Substitutions in a minibinder against a TfoX C-terminal domain-containing protein

Target, from Betaproteobacteria (possibly one domain of the protein): MPTPHDLPGLGPKSMDMLAAAGIHGRADLEALGSVRAYLRVKAAGQNASLNLLWAMEGALTGQDWRKVARAERTRLLLELDAAQEAMRP

Starting binder, 65 residues: QKLKMSAADMEELMNQIKAIEAEDAARATAESAGEEMKREEKLAQRILRTIRNFRRRIRRRRLRQ

The predicted pose of the binder on its target:
Amino acid sequence: MPTPHDLPGLGPKSMDMLAAAGIHGRADLEALGSVRAYLRVKAAGQNASLNLLWAMEGALTGQDWRKVARAERTRLLLELDAAQEAMRP
Amino acid sequence: QKLKMSAADMEELMNQIKAIEAEDAARATAESAGEEMKREEKLAQRILRTIRNFRRRIRRRRLRQ
Repeated sequence: MPTPHDLPGLGPKSMDMLAAAGIHGRADLEALGSVRAYLRVKAAGQNASLNLLWAMEGALTGQDWRKVARAERTRLLLELDAAQEAMRP
Repeated sequence: QKLKMSAADMEELMNQIKAIEAEDAARATAESAGEEMKREEKLAQRILRTIRNFRRRIRRRRLRQ
């Protein structure tokens, strides 16, 4: 059973999506970072919204998802765009 | 190699994003948590689309030079 203490703000549904992408706890999420984890979840066929991105970043940094969305939205979306560009052949 | 955004291009993009955020903030009212999440998703998708379109425009401009 995953422990919510390790990833505050990520509920059972979010943890199921992460597990489907091979992400099984804080150590896995820390190694990938929120942006790469988000991309893996989407690649695994999960119907993740960008709110999952805020929640994962918040869990890693100790911030509420609203603060992440307000303060880090543009940075994270630029990182997401850049990561997707790096994956183009 | 992938095209890089110049400092001037990045400034222009950031100004476009700030305008989108200002428009969104001007329409904010008291919301439930569910409504807030939906509004944030729409805002984030709009900004992501803006970033992608801007990159595509810069790529086309540079290929013409």

The target site is mostly helical. It includes hydrophobic Leu50, Trp54, Trp65, Leu77, Leu78 and Leu80, basic Arg66, Arg70, Arg73 and Arg88, and acidic Asp81 and Glu85. All structures and binding outcomes here come from computation, not measurement. Each variant modifies the working design, the best binder so far.

1. Binder Glu36, in helix 2, forms a salt bridge with target Arg66. What does E36R do? Result: It is predicted to boost binding and enters the working design. Arg36 lies near target Arg70, a like charge. Binder Glu40 leaves target Trp54 and Trp65 for Arg70, and binder Leu3 gains a backbone hydrogen bond to target Glu85. The benefit may come from this wider rearrangement.

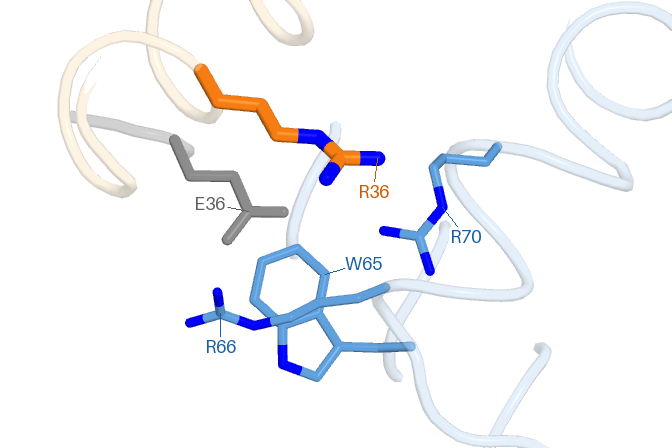
E36R, with the old side chain gray, the new one orange, and target Trp65, Arg66 and Arg70 blue. Each close-up shows one of several predicted models, with close polar atoms joined by dashes; only those that persist from model to model count as bonds in the text.

2. Binder Ile17, in helix 1, touches target Thr74, while binder Arg55, in helix 2, lies against target Asp81 and Glu85, pairing with Asp81. How do I17L and R55K fare? Result: The variant underperforms in silico. Lys55 pairs with both acids, but Leu17 scarcely reaches the threonine. Preserving charge and hydrophobicity is apparently not enough.

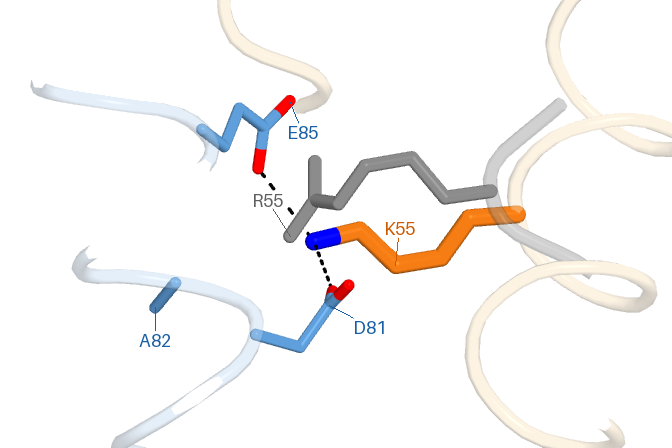
R55K beside target Asp81 and Glu85.

3. In helix 2, binder Glu41 has no stable contact and Gln45 grazes target Leu50. What follows from E41H and Q45M? Result: The pair is predicted to be neutral and is not kept. Met45 settles against the leucine and His41 stays free, suggesting that extra packing here adds little.

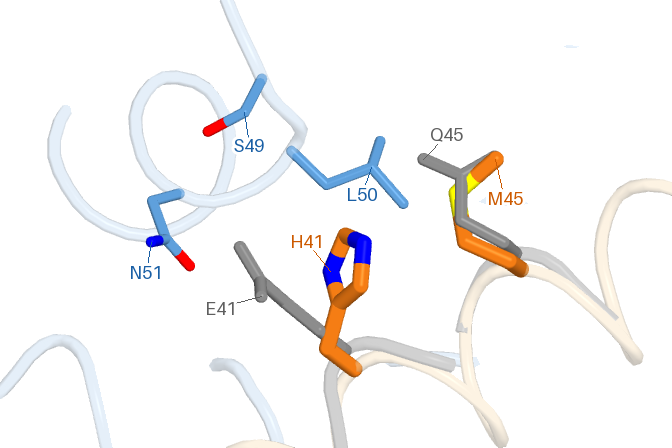
Q45M and E41H near target Ser49, Leu50 and Asn51.

4. Binder Arg36 sits near target Arg70, and binder Arg55 pairs with target Asp81. What about R36W with R55S? Result: They are predicted to diminish binding. Trp36 rests on target Trp65 and Arg66, and Ser55 hydrogen-bonds to the aspartate. Losing the salt bridge and two hydrogen bonds from the binder's N-terminal loop may outweigh the new packing.

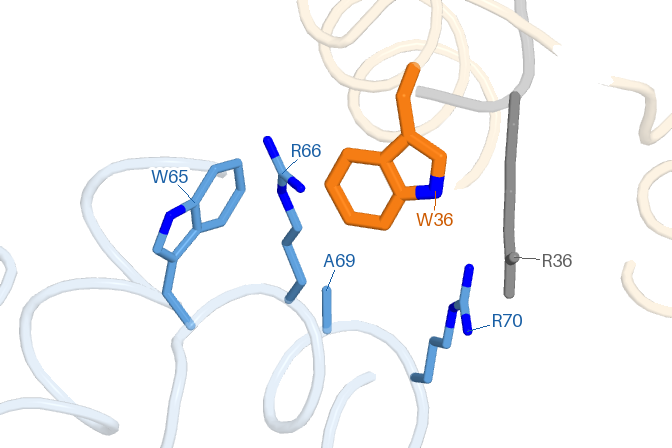
R36W among target Trp65, Arg66, Ala69 and Arg70.

5. Binder Ile17 touches target Thr74, and binder Arg52, in helix 2, hydrogen-bonds to target Gln84. What do I17K and R52T do? Result: They are predicted to be strongly deleterious. Lys17 still meets the threonine and Thr52 bonds to target Asp81, but the binder's N-terminal loop loses contacts. A charge may be unwelcome at position 17, though neither substitution is tested alone.

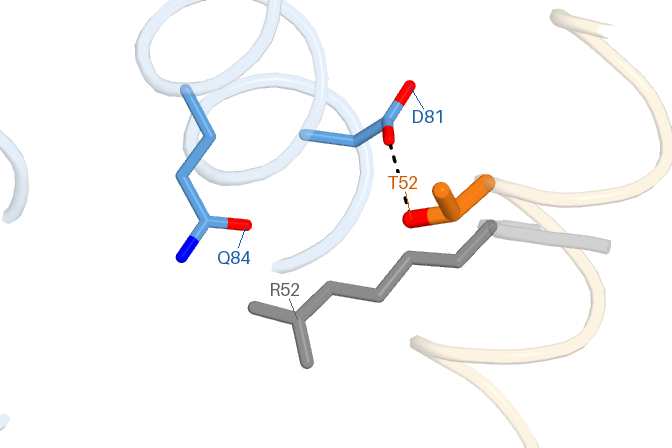
R52T with target Asp81 and Gln84.

6. Binder Leu13, in helix 1, grazes target Leu78, and binder Arg59, in helix 2, pairs with target Glu85. How do L13Y and R59T compare? Result: The variant badly underperforms in silico. It cannot be placed reliably on the target, so its contacts are unknown. Threonine's inability to form the salt bridge is one possible cause.

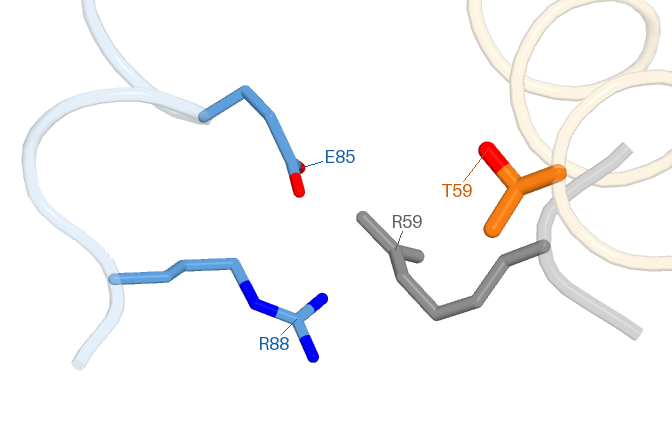
R59T with target Glu85 and Arg88.

7. Binder Lys2, in the N-terminal loop, touches target Ala86 and bonds to the backbone of target Arg88; binder Ile17 meets target Thr74. What comes of K2R with I17M? Result: The pair is predicted to diminish binding sharply. Arg2 touches the alanine and bonds to its backbone, while Met17 reaches target Thr74 and Leu78. These contacts do not explain the loss.

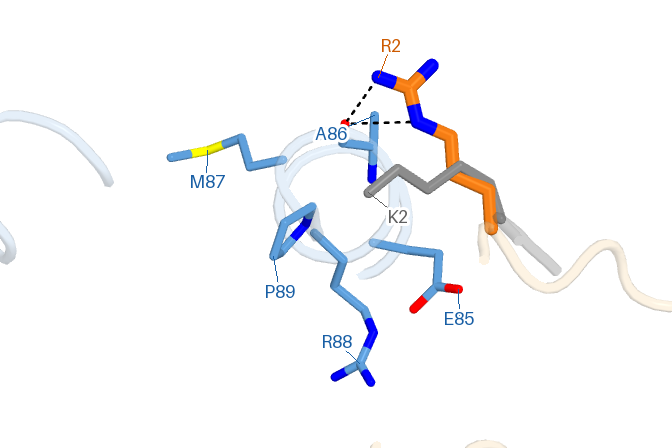
K2R beside target residues Glu85 through Pro89.

8. Binder Arg36 lies close to target Arg70. What does R36Y do alone? Result: It is predicted to be deleterious. Tyr36 lies against target Trp65 and Arg66, while binder Lys2 and Leu3 lose contacts. Glutamate, tryptophan and tyrosine here all engage target Arg66, which may hold the binder in a position less suited to its N-terminal loop.

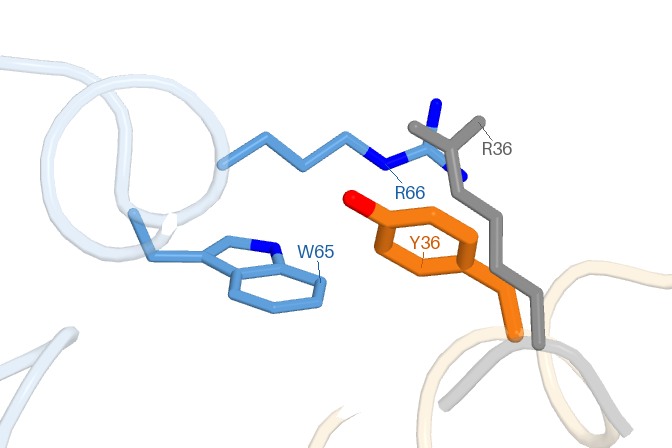
R36Y near target Trp65 and Arg66, with the old binder overlaid on the new pose.

9. Binder Leu3 makes a backbone hydrogen bond to target Glu85, and binder Arg52 bonds to target Gln84. What happens with L3V and R52Q? Result: This variant outperforms the working design in silico and replaces it. Val3 keeps the backbone bond, while Gln52 only brushes target Asp81 and Gln84. The contacts leave the gain unexplained, and either substitution could be responsible.

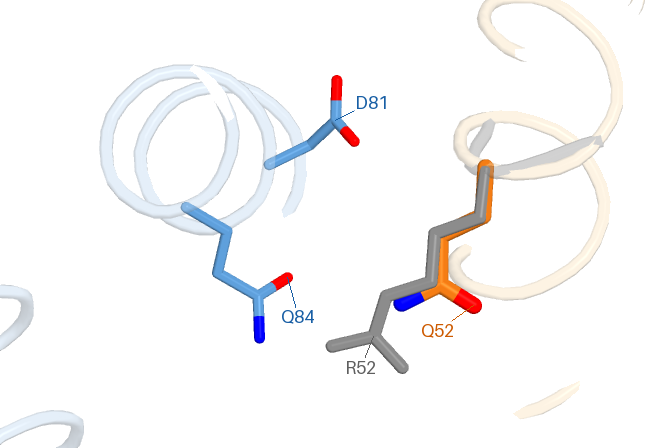
R52Q near target Asp81 and Gln84.

10. Binder Arg55 and Arg59 pair with target Asp81 and Glu85, respectively. How do R55P and R59M fare? Result: They are predicted to diminish binding greatly. Neither new residue holds a stable contact. Both salt bridges disappear, and proline probably also distorts helix 2.

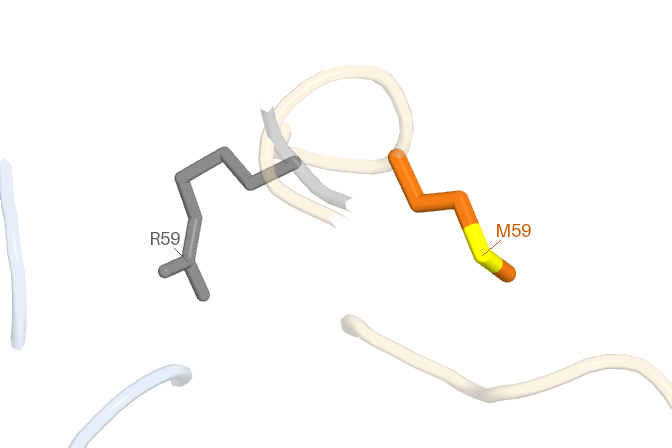
R59M, with the old binder overlaid on the new pose and no target residue near enough to draw.

11. Binder Ile17 touches target Thr74, and binder Ile47, in helix 2, rests on target Arg73 and Leu77. What do I17A and I47S do? Result: They are predicted to be highly deleterious. Both smaller side chains hardly reach those partners, so lost hydrophobic packing is the likely cost.

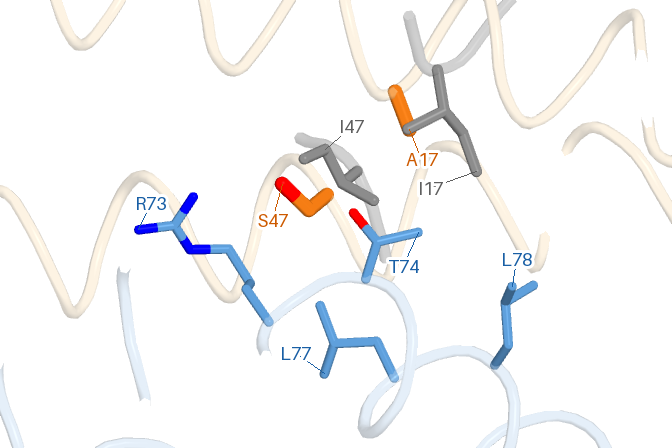
I47S and I17A facing target Arg73, Thr74, Leu77 and Leu78.

12. Binder Glu21, in helix 1, pairs with target Arg73 and hydrogen-bonds to target Thr74; binder Arg55 pairs with target Asp81. What about E21N with R55Y? Result: In silico, the variant underperforms by a wide margin. Asn21 only skims its partners, and Tyr55 touches the aspartate without complementing its charge. Removing two salt bridges plausibly explains the drop.

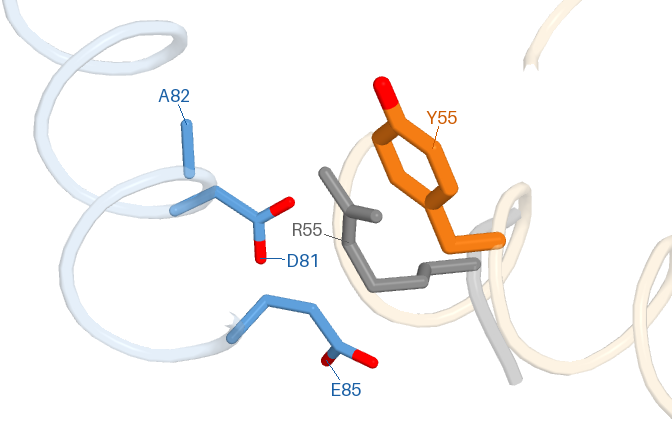
R55Y beside target Asp81 and Glu85.

13. Binder Glu41 grazes target Asn51, while binder Arg59 pairs with target Glu85 and leans on target Arg88. What follows from E41N and R59W? Result: The pair is predicted to be deleterious. Asn41 remains marginal and Trp59 finds no lasting contact, pointing to the missing arginine as the likelier cause.

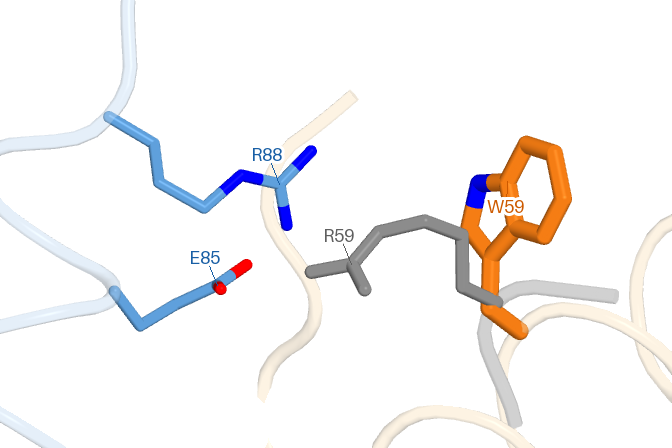
R59W with target Glu85 and Arg88.

14. In helix 2, binder Leu43 lies against target Arg73, and binder Arg59 pairs with target Glu85. How do L43D and R59M compare? Result: They are predicted to diminish binding severely. Both new residues make only faint contact, and binder Asp24 replaces Glu21 as the partner of target Arg73. That arginine may need a nonpolar neighbor along its stem, although the lost bridge at position 59 could also account for the drop.

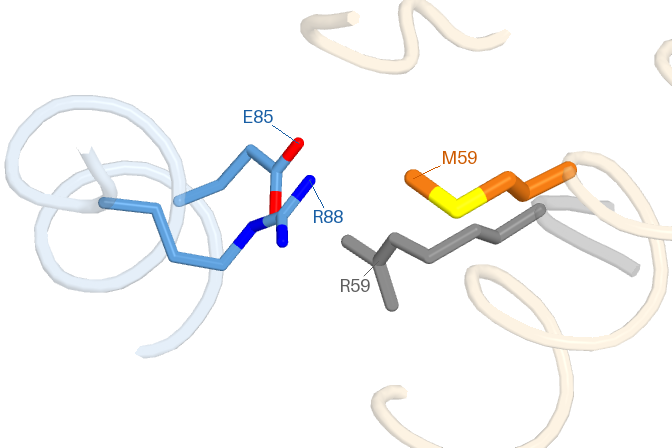
R59M with target Glu85 and Arg88.

15. Binder Leu13 brushes target Leu78, and binder Arg55 pairs with target Asp81. What do L13K and R55L do? Result: The variant underperforms heavily in silico, and no reliable bound arrangement emerges. Lysine near a leucine and leucine near two acids may both be mismatches.

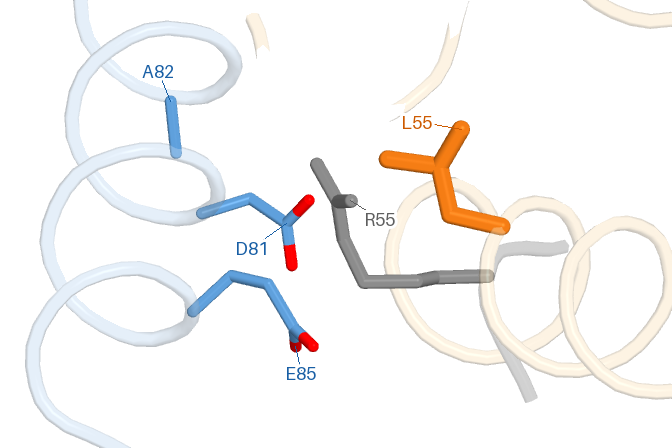
R55L with target Asp81, Ala82 and Glu85.

16. Binder Leu48, in helix 2, contacts target Leu77 and Leu80, and binder Gln52 grazes target Asp81 and Gln84. What comes of L48G with Q52S? Result: The pair is predicted to be neutral, and the working design stays. Both positions lose most or all contact, while binder Arg55 adds a salt bridge to target Glu85. Either that compensates or these side chains contribute little.

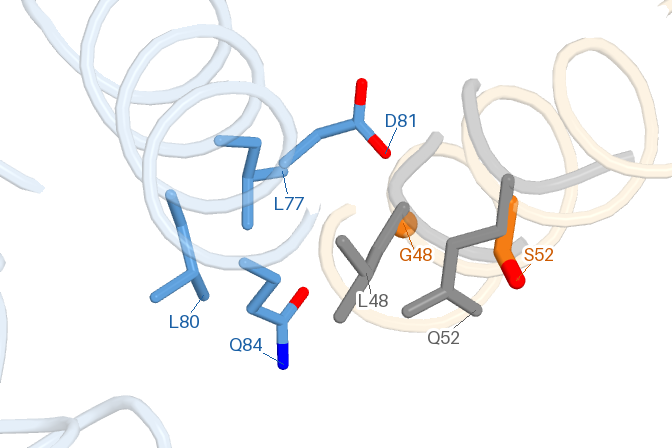
L48G and Q52S opposite target Leu77, Leu80, Asp81 and Gln84.

17. Binder Met10, in helix 1, skims target Leu78, and binder Arg55 lies against target Asp81 and Glu85. What happens with M10W and R55E? Result: They are predicted to be strongly deleterious. Trp10 packs against the leucine, but Glu55 brings negative charge to the two acids. Repulsion probably overwhelms any packing gain.

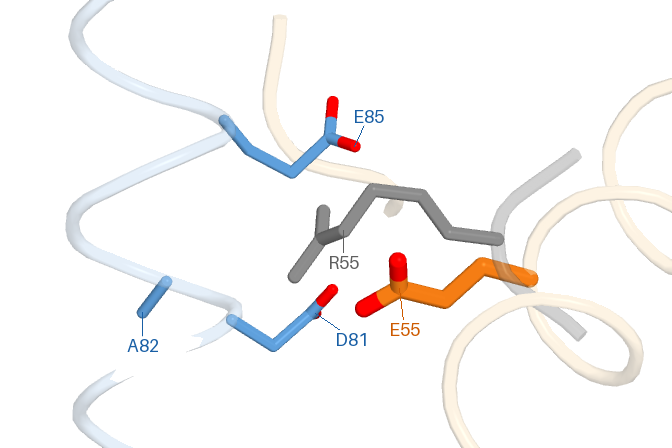
R55E beside target Asp81 and Glu85.

18. Binder Met5, in the N-terminal loop, grazes target Asp81, and binder Ala33, in helix 2, has no stable contact. How do M5F and A33P fare? Result: They are predicted to be beneficial and join the working design. Phe5 still only grazes the aspartate and Pro33 stays off the target, so contacts offer no explanation. An effect on the binder's own shape is possible.

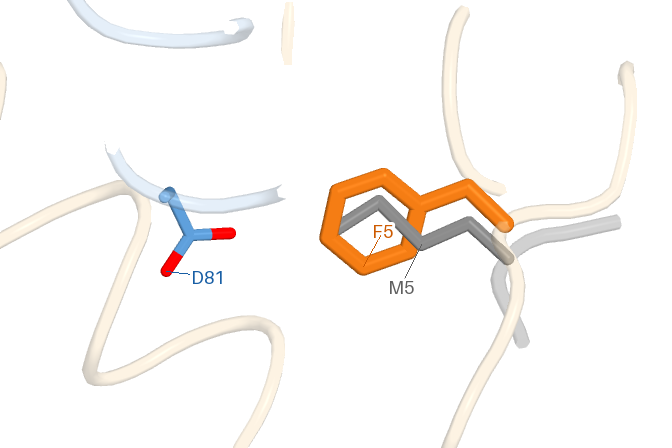
M5F near target Asp81.

19. Binder Phe5 brushes target Asp81, and binder Ile51, in helix 2, sits against target Leu77, Leu78 and Asp81. What do F5K and I51L do? Result: They are predicted to diminish binding steeply. Leu51 keeps the same partners, but Lys5 has none, and binder Lys2 and Val3 lose their hydrogen bonds to the target. A displaced loop may be responsible, though leucine's different branching could also matter.

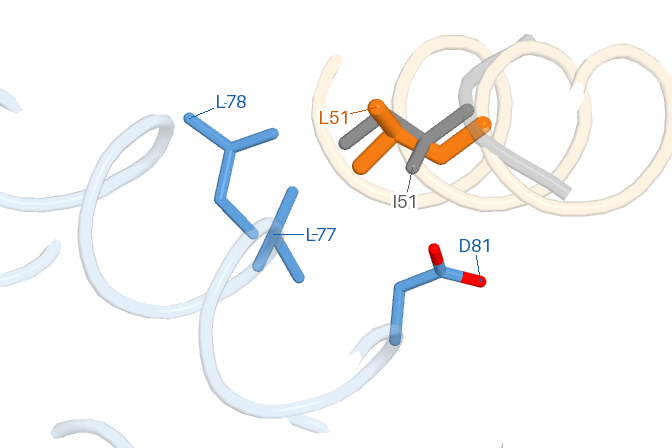
I51L against target Leu77, Leu78 and Asp81.

The best design carries L3V, M5F, A33P, E36R and R52Q. It far outperforms the start in silico, and its interface is modelled with confidence.

Final binder: QKVKFSAADMEELMNQIKAIEAEDAARATAESPGERMKREEKLAQRILRTIQNFRRRIRRRRLRQ

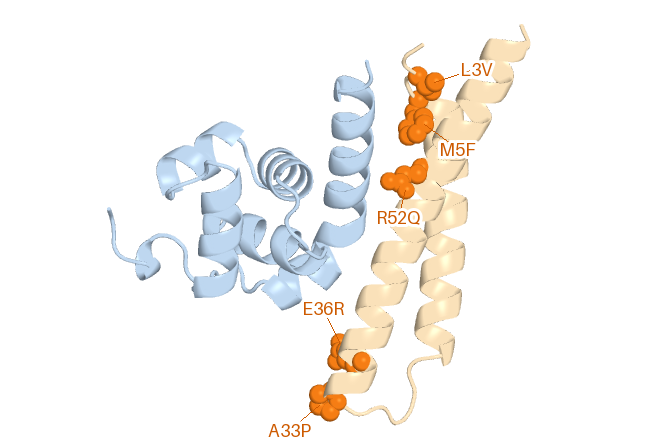
The final complex, with the target pale blue, the binder pale orange, and side chains that differ from the start as orange spheres.

The predictions favor a hydrophobic center flanked by complementary charges, although most evidence comes from paired substitutions. Binder Ile47 and Ile51 cover the patch around target Leu77, while binder Met14 and Ile17 meet target Thr74. On one side, target Arg73 takes an acid at binder position 21 and nonpolar packing from binder Leu43. On the other, target Asp81 and Glu85 favor arginines at binder positions 55 and 59; every variant replacing either underperforms in silico.

The predictions also favor arginine at binder position 36 and an N-terminal loop that hydrogen-bonds near the target's C-terminus, while binder positions 41, 45, 48 and 52 appear more tolerant. They argue against aromatics at 36, neutral or acidic residues at 55, neutral ones at 59, and shrinking the isoleucines at 17 and 47 together.